The target is the heterocyst frequency control protein PatD from an unclassified member of the Synechococcales, possibly just one domain of it.

Target sequence: MCKFSLPKNYSQTLQSFEAQLATIAAMLWADSVDQLATQAQTLQQYFQHHIQPLDAEQLPTEQRSRFRSVQTELHRQMRLLQTDLLFLRNAHQADTASQRQQQVGDRLVSLRNYCAVLRQESGEESP

Starting minibinder sequence: MSKKLTPAEQDLDRELIGRFREALRQQERDLRAEGVDPAKVRRIMASLRREIRDLRQELAESA

Computed backbone of the complex, before any changes:
Amino acid sequence: MCKFSLPKNYSQTLQSFEAQLATIAAMLWADSVDQLATQAQTLQQYFQHHIQPLDAEQLPTEQRSRFRSVQTELHRQMRLLQTDLLFLRNAHQADTASQRQQQVGDRLVSLRNYCAVLRQESGEESP
Amino acid sequence: MSKKLTPAEQDLDRELIGRFREALRQQERDLRAEGVDPAKVRRIMASLRREIRDLRQELAESA
């Protein structure tokens, strides 16, 4: 049974994206709303420029469908994240803000999980 | 040529509509529960609807 790993630049690109997601998660729970908006914009630009252009055709045939599916889901989740952040910054009451904060947190966990699914665990750290 | 939504884009659009409607209802409830003046509630709700419309257009253009 063979495991196929992602190309090294794809893995590094995904790891950088995951690091940014972790940073935003830390800002979320530190209640750094203005820093949160700036970092989320940086994340969106990184996604558009580095994640969306990744090409499934560079992968072994059996991994292409899964890669495209997860890319599509990451794009969907990024757009939902923008929605969640709009709702969070417009929350009027503390209870609503707390609920919206949790929703953003759950979204970030989902994004990180999709990235982990894409990354190979085969030990391809030094090609 | 007009852009045709894929099935995945249609699913997201339906989910977003539901989320926007619920967020609008919750915002109005919160404002009224706090006793915010009705004219101000109308202005805040109009502003939020405008932000939602702008975001939907941005998301559709980035698809």
């Amino acid at each position: 049974m063979c495991k196929f790993s992602l190309p090294k630049n794809y893995s590094q690109t995904l790891q950088s994206f995951e690091a940014q997601l972790a940073t935003i998660a830390a800002m979320l729970w530190a209640d750094s709303v203005d820093q949160l908006a700036t970092q989320a914009q940086t994340l969106q630009q990184y996604f558009q420029h580095h994640i969306q252009p990744l090409d499934a055709e560079q992968l072994p045939t059996e991994q292409r469908s899964r890669f495209r599916s997860v890319q599509t889901e990451l794009h969907r989740q990024m757009r939902l994240l923008q929605t969640d952040l709009l709702f969070l910054r417009n929350a009027h009451q503390a209870d609503t803000a707390s609920q919206r904060q949790q929703q953003v947190g759950d979204r970030l966990v989902s994004l990180r999980n999709y990235c982990a699914v894409l990354r190979q665990e085969s030990g391809e750290e030094s090609p | 040529m007009s852009k045709k939504l894929t099935p995945a884009e249609q699913d997201l659009d339906r989910e977003l509509i539901g989320r926007f409607r619920e967020a609008l209802r919750q915002q109005e409830r919160d404002l009224r529960a706090e006793g915010v003046d009705p004219a101000k509630v109308r202005r805040i709700m109009a502003s939020l609807r405008r932000e939602i419309r702008d975001l939907r257009q941005e998301l559709a253009e980035s698809a």

Every structure and binding outcome described here is a computer prediction, and none has been measured in the laboratory.

## Candidate 1: Q27K

Gln27, on the binder's first helix, hydrogen bonds to the backbone of the target's Asn90. With lysine in its place, predicted affinity falls, and the starting design remains the running best.

Lys27 keeps the backbone bond, and the binder's Ile52 gains a contact with the target's Leu86, so the contacts do not explain the decline. One possibility is that an arginine-rich target surface prefers a neutral donor to a positive one at this spot.

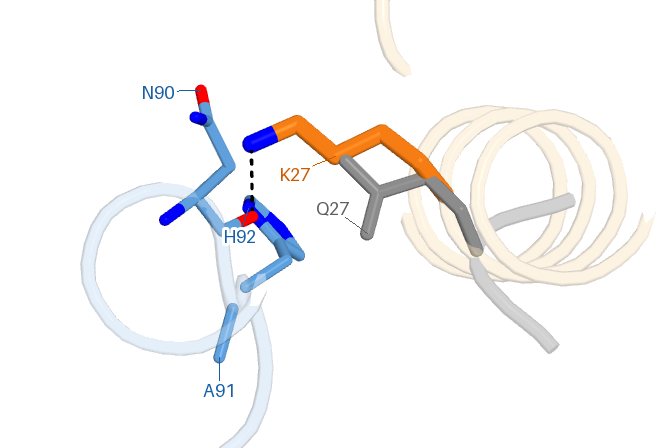
Q27K beside the target's Asn90, Ala91 and His92, with the old side chain in gray, the new one in orange and target residues in blue. Only one of the repeated predictions is pictured each time, with dashes for its possible hydrogen bonds; a bond that most other predictions lack is treated as absent in the text.

## Candidate 2: L59K

Leu59, near the end of the binder's second helix, rests against the target's Arg79. Changing it to lysine is predicted to be deleterious.

Lys59 finds no lasting partner, and the binder's Leu55 loses the target's Thr83, although the binder's Arg19 gains a salt bridge to the target's Asp84. Leucine can lie along the hydrocarbon stem of an arginine, whereas lysine brings a like charge that probably pushes it away.

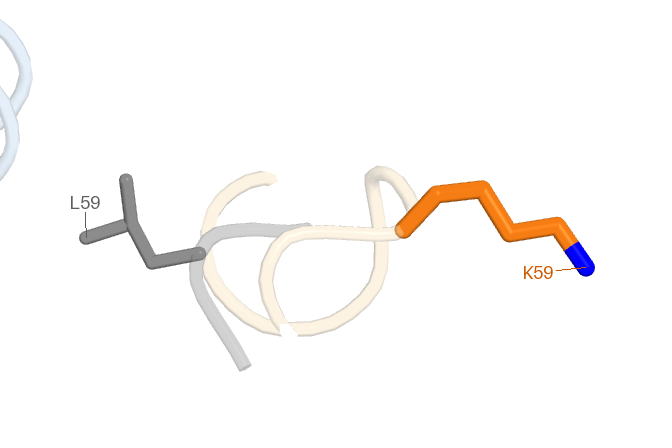
L59K, with the old binder superimposed on the new pose and no target residue near enough to draw.

## Candidate 3: R19Y

Arg19, on the binder's first helix, sits near another positive charge, the target's Arg107. This edit substitutes an uncharged tyrosine, and predicted affinity falls.

Tyr19 lies against the target's Leu80, Thr83 and Asp84 and hydrogen bonds to its Asp84 and Gln103. The binder's Leu16 and Gln27 also gain contacts, but its Phe20 leaves the target's Phe87 and its Leu55 leaves Thr83. The ring may fit only at the expense of existing packing, a reminder that new contacts need not add up to an improvement.

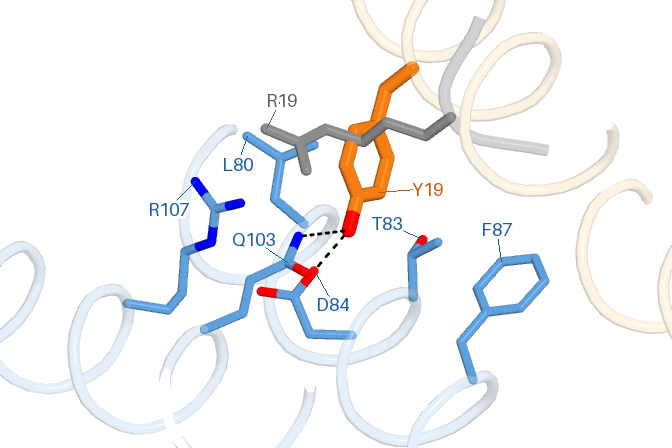
R19Y among the target's Leu80, Thr83, Asp84, Phe87, Gln103 and Arg107.

## Candidate 4: L48Y

Here tyrosine replaces Leu48, a residue of the binder's second helix that touches the target's Asn90. The edit is predicted to be very harmful.

The binder can no longer be placed reliably on the target, so there are no new contacts to read. A plausible cause is that the long, rigid ring overfills a space suited to leucine.

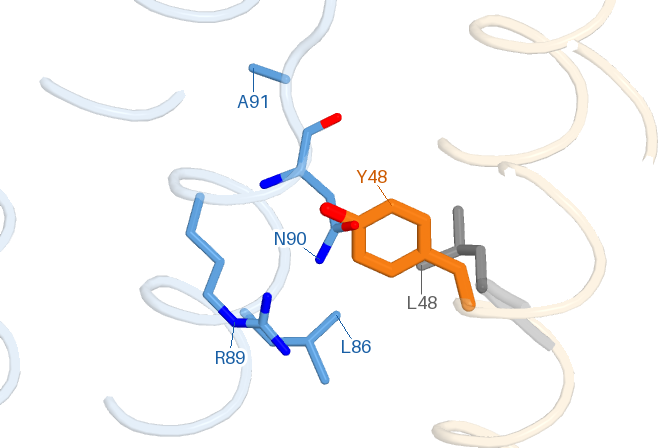
L48Y overlaid on the earlier design's pose, with the target's Leu86, Arg89, Asn90 and Ala91.

## Candidate 5: E51M

Glu51, on the binder's second helix, forms a salt bridge with the target's Arg89. When it becomes methionine, predicted affinity falls.

Met51 settles against the target's Thr83 and Leu86, and the binder shifts. Its Glu9 and Asp13 now reach the target's His75, and Asp13 pairs with the target's Arg79, while the binder's Phe20, Asp30 and Leu55 each give up packing. The original salt bridge may help hold the helices in register.

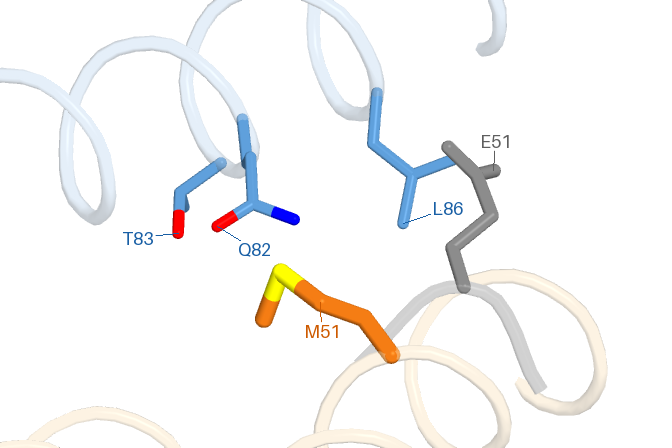
E51M near the target's Gln82, Thr83 and Leu86, with the old binder superimposed on the new pose.

## Candidate 6: R19H

The binder's Arg19, the neighbour of the target's Arg107, now becomes a shorter, mostly neutral histidine. This is predicted to be harmful.

His19 only grazes the target's Leu80. The binder moves, gaining contacts with the target's His75 and Arg79 and losing some with Gln93 and Thr83. Since both replacements remove the like charge and neither helps, arginine probably offers something in return, perhaps the pairing with the target's Asp84 seen in candidate 2.

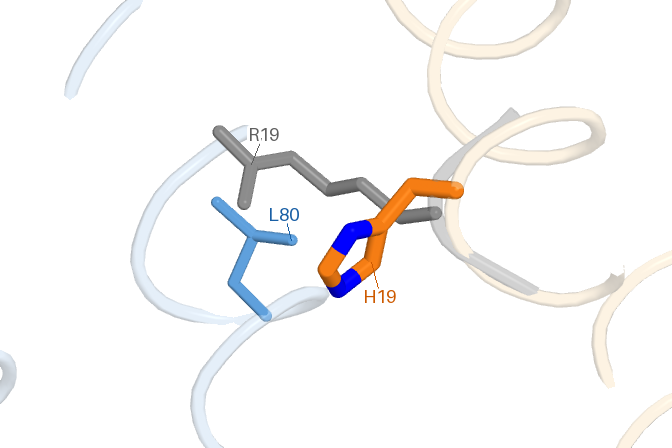
R19H beside the target's Leu80, with the old binder superimposed on the new pose.

## Candidate 7: E51K

This edit reverses the charge of the binder's Glu51, the salt-bridge partner of the target's Arg89. Predicted affinity falls.

Lys51 leans on the target's Leu86 and hydrogen bonds to its Asn90. Elsewhere, the binder's Arg19 pairs with the target's Asp84, and the binder's Leu55 slips off Thr83. The gains apparently do not repay turning an attraction to Arg89 into a repulsion.

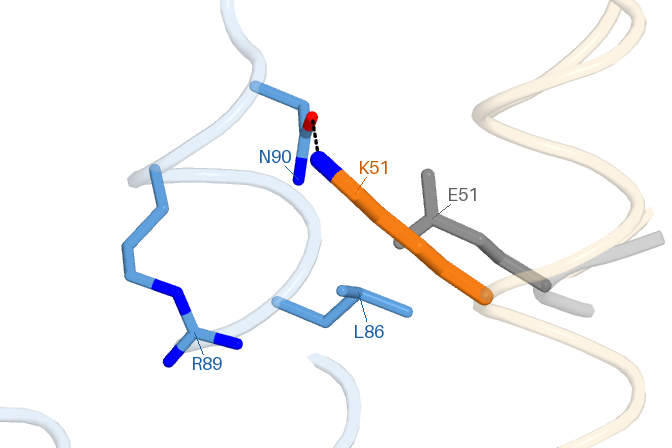
E51K with the target's Leu86, Arg89 and Asn90.

## Candidate 8: L16M

Leu16, on the binder's first helix, brushes the target's Leu80 and Thr83. Methionine here is predicted to be neutral, and the edit is not kept.

Met16 makes similarly faint contact with those residues and with the target's Arg79, which suggests a loose site that accepts either hydrophobic side chain. The binder's Glu34 and Leu55 lose their packing against the target's His92 and Thr83, respectively, at no evident cost. Losing that Leu55 contact is therefore unlikely to explain the earlier declines by itself.

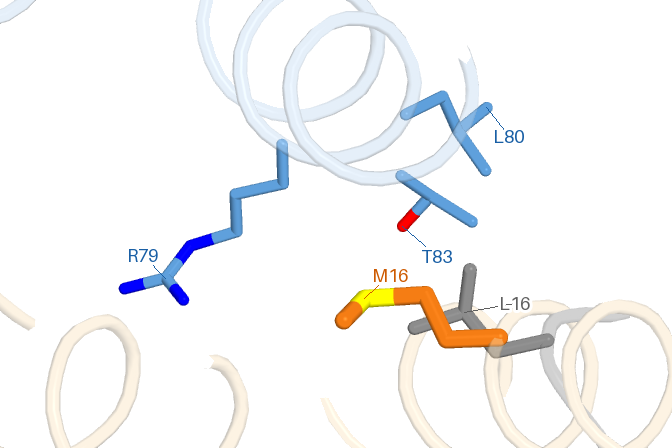
L16M with the target's Arg79, Leu80 and Thr83.

## Candidate 9: E34F

Glu34, at the end of the binder's first helix, lies against the target's His92. With phenylalanine there, predicted affinity falls sharply.

No dependable arrangement of the complex emerges. An aromatic ring can stack with histidine in principle, but this position may need a flexible, polar or negatively charged side chain.

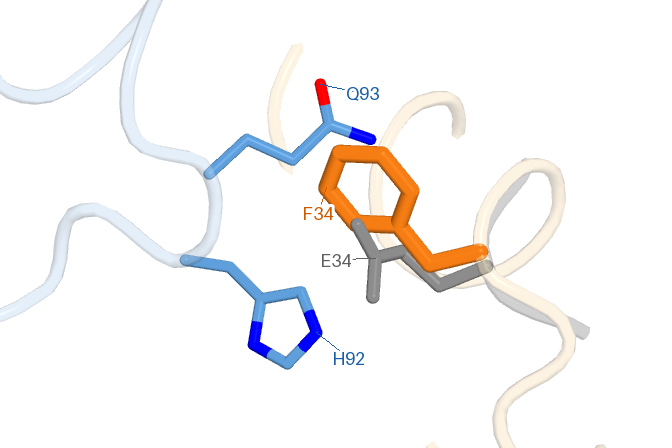
E34F overlaid on the earlier design's pose, with the target's His92 and Gln93.

## Candidate 10: E51D

Aspartate keeps the charge with which the binder's Glu51 engages the target's Arg89, but is one carbon shorter. The edit is predicted to be deleterious.

Asp51 still forms the salt bridge and also touches the target's Leu86, while the binder's Leu55 loses Thr83. Charge alone thus seems insufficient, and glutamate's extra reach probably allows a better geometry.

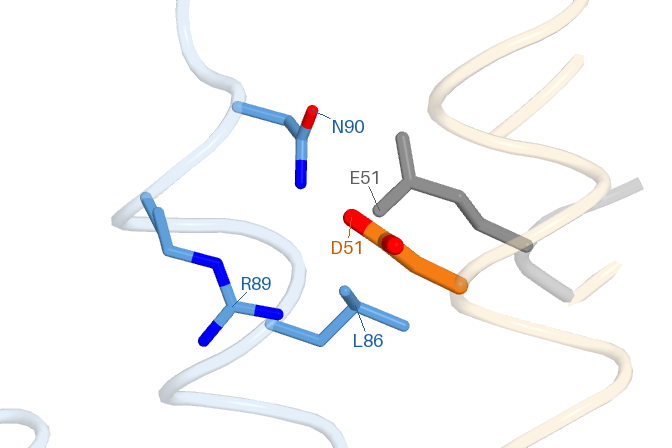
E51D with the target's Leu86, Arg89 and Asn90.

## Candidate 11: L59V

The binder's Leu59, which rests on the target's Arg79, becomes valine, a smaller hydrophobic residue. Predicted affinity falls steeply, leaving the starting design as the running best.

The binder's placement is too uncertain to assign contacts. Valine may be too short to reach Arg79, and its branch next to the backbone suits helices less well. Together with L59K, this suggests a need for both nonpolar character and length.

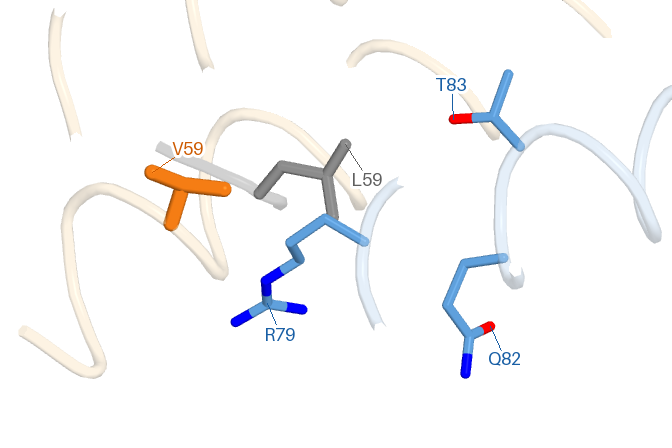
L59V with the target's Arg79, Gln82 and Thr83.

## Candidate 12: S47K

Ser47, on the binder's second helix, has no consistent contact with the target. Replacing it with lysine is predicted to be strongly beneficial, and this candidate becomes the running best.

Lys47 merely brushes the target's Asn90, too little to account for so large a gain. Lysine favors helices more than serine does and could pair with the binder's own Glu51 one turn away, so it may steady this stretch of the binder.

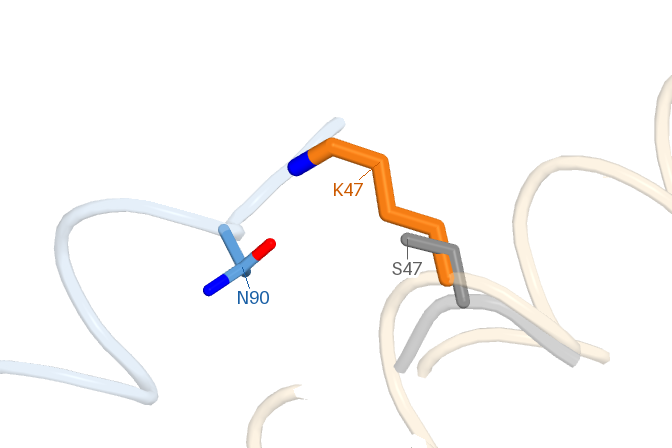
S47K beside the target's Asn90.

## Candidate 13: I44N

With S47K in place, asparagine replaces Ile44, a residue of the binder's second helix that lacks a regular partner on the target. Predicted affinity rises, and the running best now carries S47K+I44N.

Asn44 makes no lasting target contact either, but the binder's Lys47, a turn along, now hydrogen bonds to the target's Asn90. The benefit is probably indirect, perhaps through a small adjustment in how the helix sits.

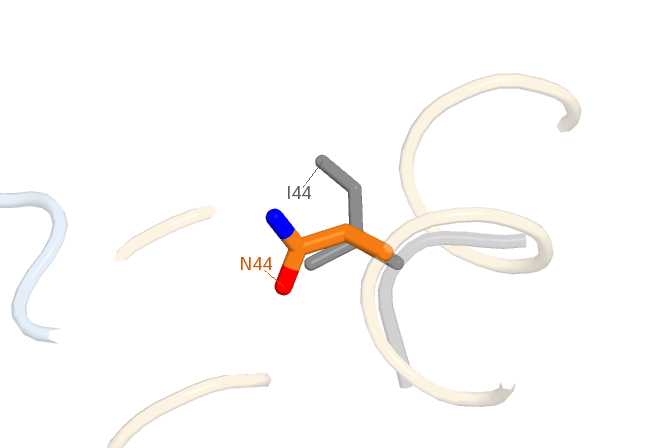
I44N, with no target residue near enough to draw.

## Candidate 14: E51M

In the running best, the binder's Glu51 both pairs with the target's Arg89 and hydrogen bonds to its Asn90. Methionine in this setting is predicted to be strongly deleterious and is not carried forward.

Met51 touches the target's Leu86 and Asn90 but makes neither polar interaction. The binder's Lys47 also loses its bond to Asn90, and the target's Phe87 trades contact with the binder's Arg19 for its Ile52. The penalty likely exceeds that of candidate 5 because Glu51 now supports a wider polar network.

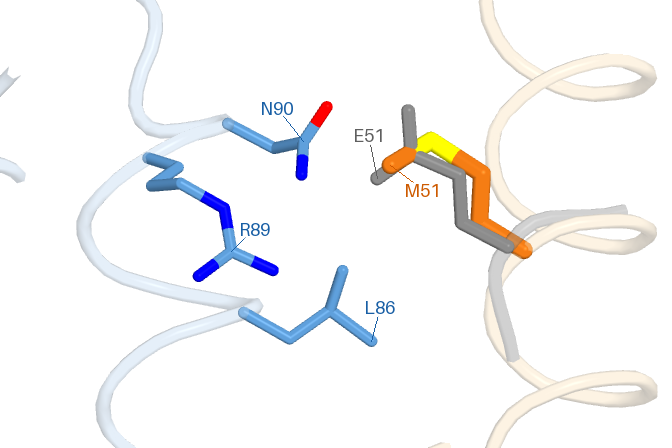
E51M with the target's Leu86, Arg89 and Asn90.

## Candidate 15: E34G

Glycine removes the side chain that the binder's Glu34 lays against the target's His92. Predicted affinity falls a long way.

As with phenylalanine, no trustworthy pose is found. Glycine may fray the helix, but both edits also remove a negative charge facing a positive target. That charge could matter more than the His92 contact, which candidate 8 loses harmlessly.

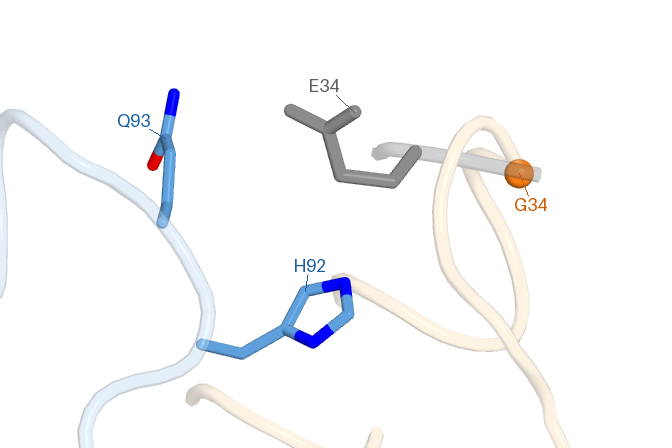
E34G overlaid on the earlier design's pose, with the target's His92 and Gln93.

## Candidate 16: S62E

Ser62, at the tip of the binder's second helix, lightly touches the target's Gln48, Gln52, His75 and Arg79. Glutamate here is predicted to be harmless but no improvement, so the running best is unchanged.

Glu62 hydrogen bonds to the target's Gln44. At a helix end that is probably mobile and exposed, such a bond may offer little over bonding to water.

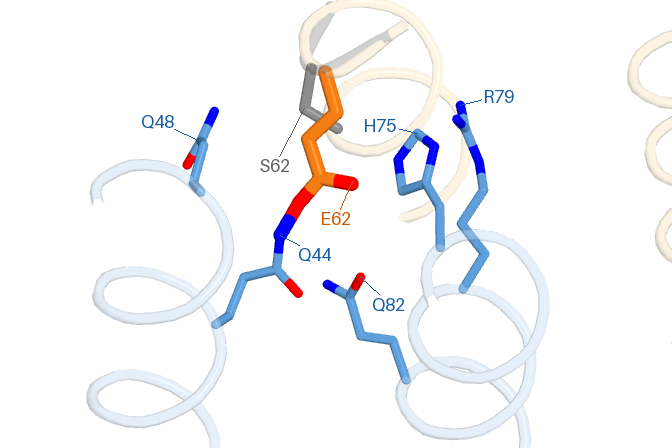
S62E with the target's Gln44, Gln48, His75, Arg79 and Gln82.

## The overall best design

The best design carries S47K+I44N. Its predicted affinity is far above that of the starting design, and its interface is modelled with confidence.

Final sequence: MSKKLTPAEQDLDRELIGRFREALRQQERDLRAEGVDPAKVRRNMAKLRREIRDLRQELAESA

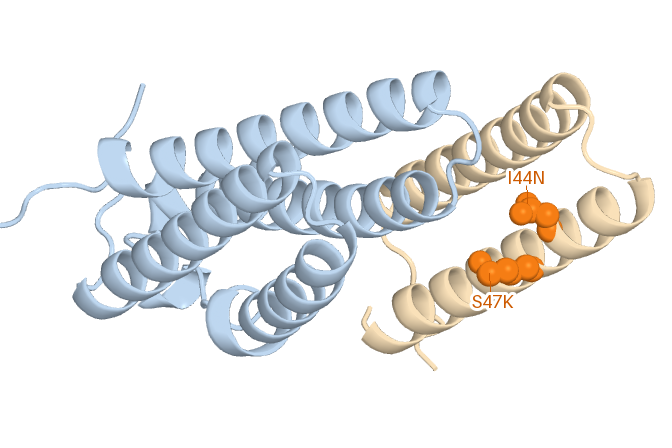
The whole final complex, with the target in pale blue, the binder in pale orange and the side chains changed by S47K+I44N as orange spheres.

## What PatD wants from a binder

The predictions favor two helices that lay nonpolar side chains along the target's helical surface from Arg76 to Asn90. The binder's Leu12, Leu16, Phe20, Ala23 and Leu55 together cover the target's Leu80, Thr83, Leu86 and Phe87. Of these binder positions only 16 is tested, and it also accepts methionine. Leucine is preferred at binder position 48, against the target's Asn90, and at 59, against its Arg79.

Around this core, the predictions favor specific polar side chains. Binder position 51 calls for glutamate, which reaches the target's Arg89 and Asn90, and the binder's Gln27 and Lys47 also hydrogen bond to Asn90. Asparagine at binder position 44 appears to help indirectly. Arginine is the best residue tried at 19, where it pairs with the target's Asp84 despite the nearby Arg107, and glutamate is the best tried at 34, beside the target's His92. The binder's Glu15 and Asp30 bond to the target's Arg76 and Thr96, respectively, though no edit tests their worth.

The predictions argue most strongly against tyrosine at binder position 48, valine at 59, phenylalanine or glycine at 34, and methionine at 51 once the Asn90 network is in place. They also disfavor lysine at 27 or 59, tyrosine or histidine at 19, and shortening the side chain or reversing the charge at 51.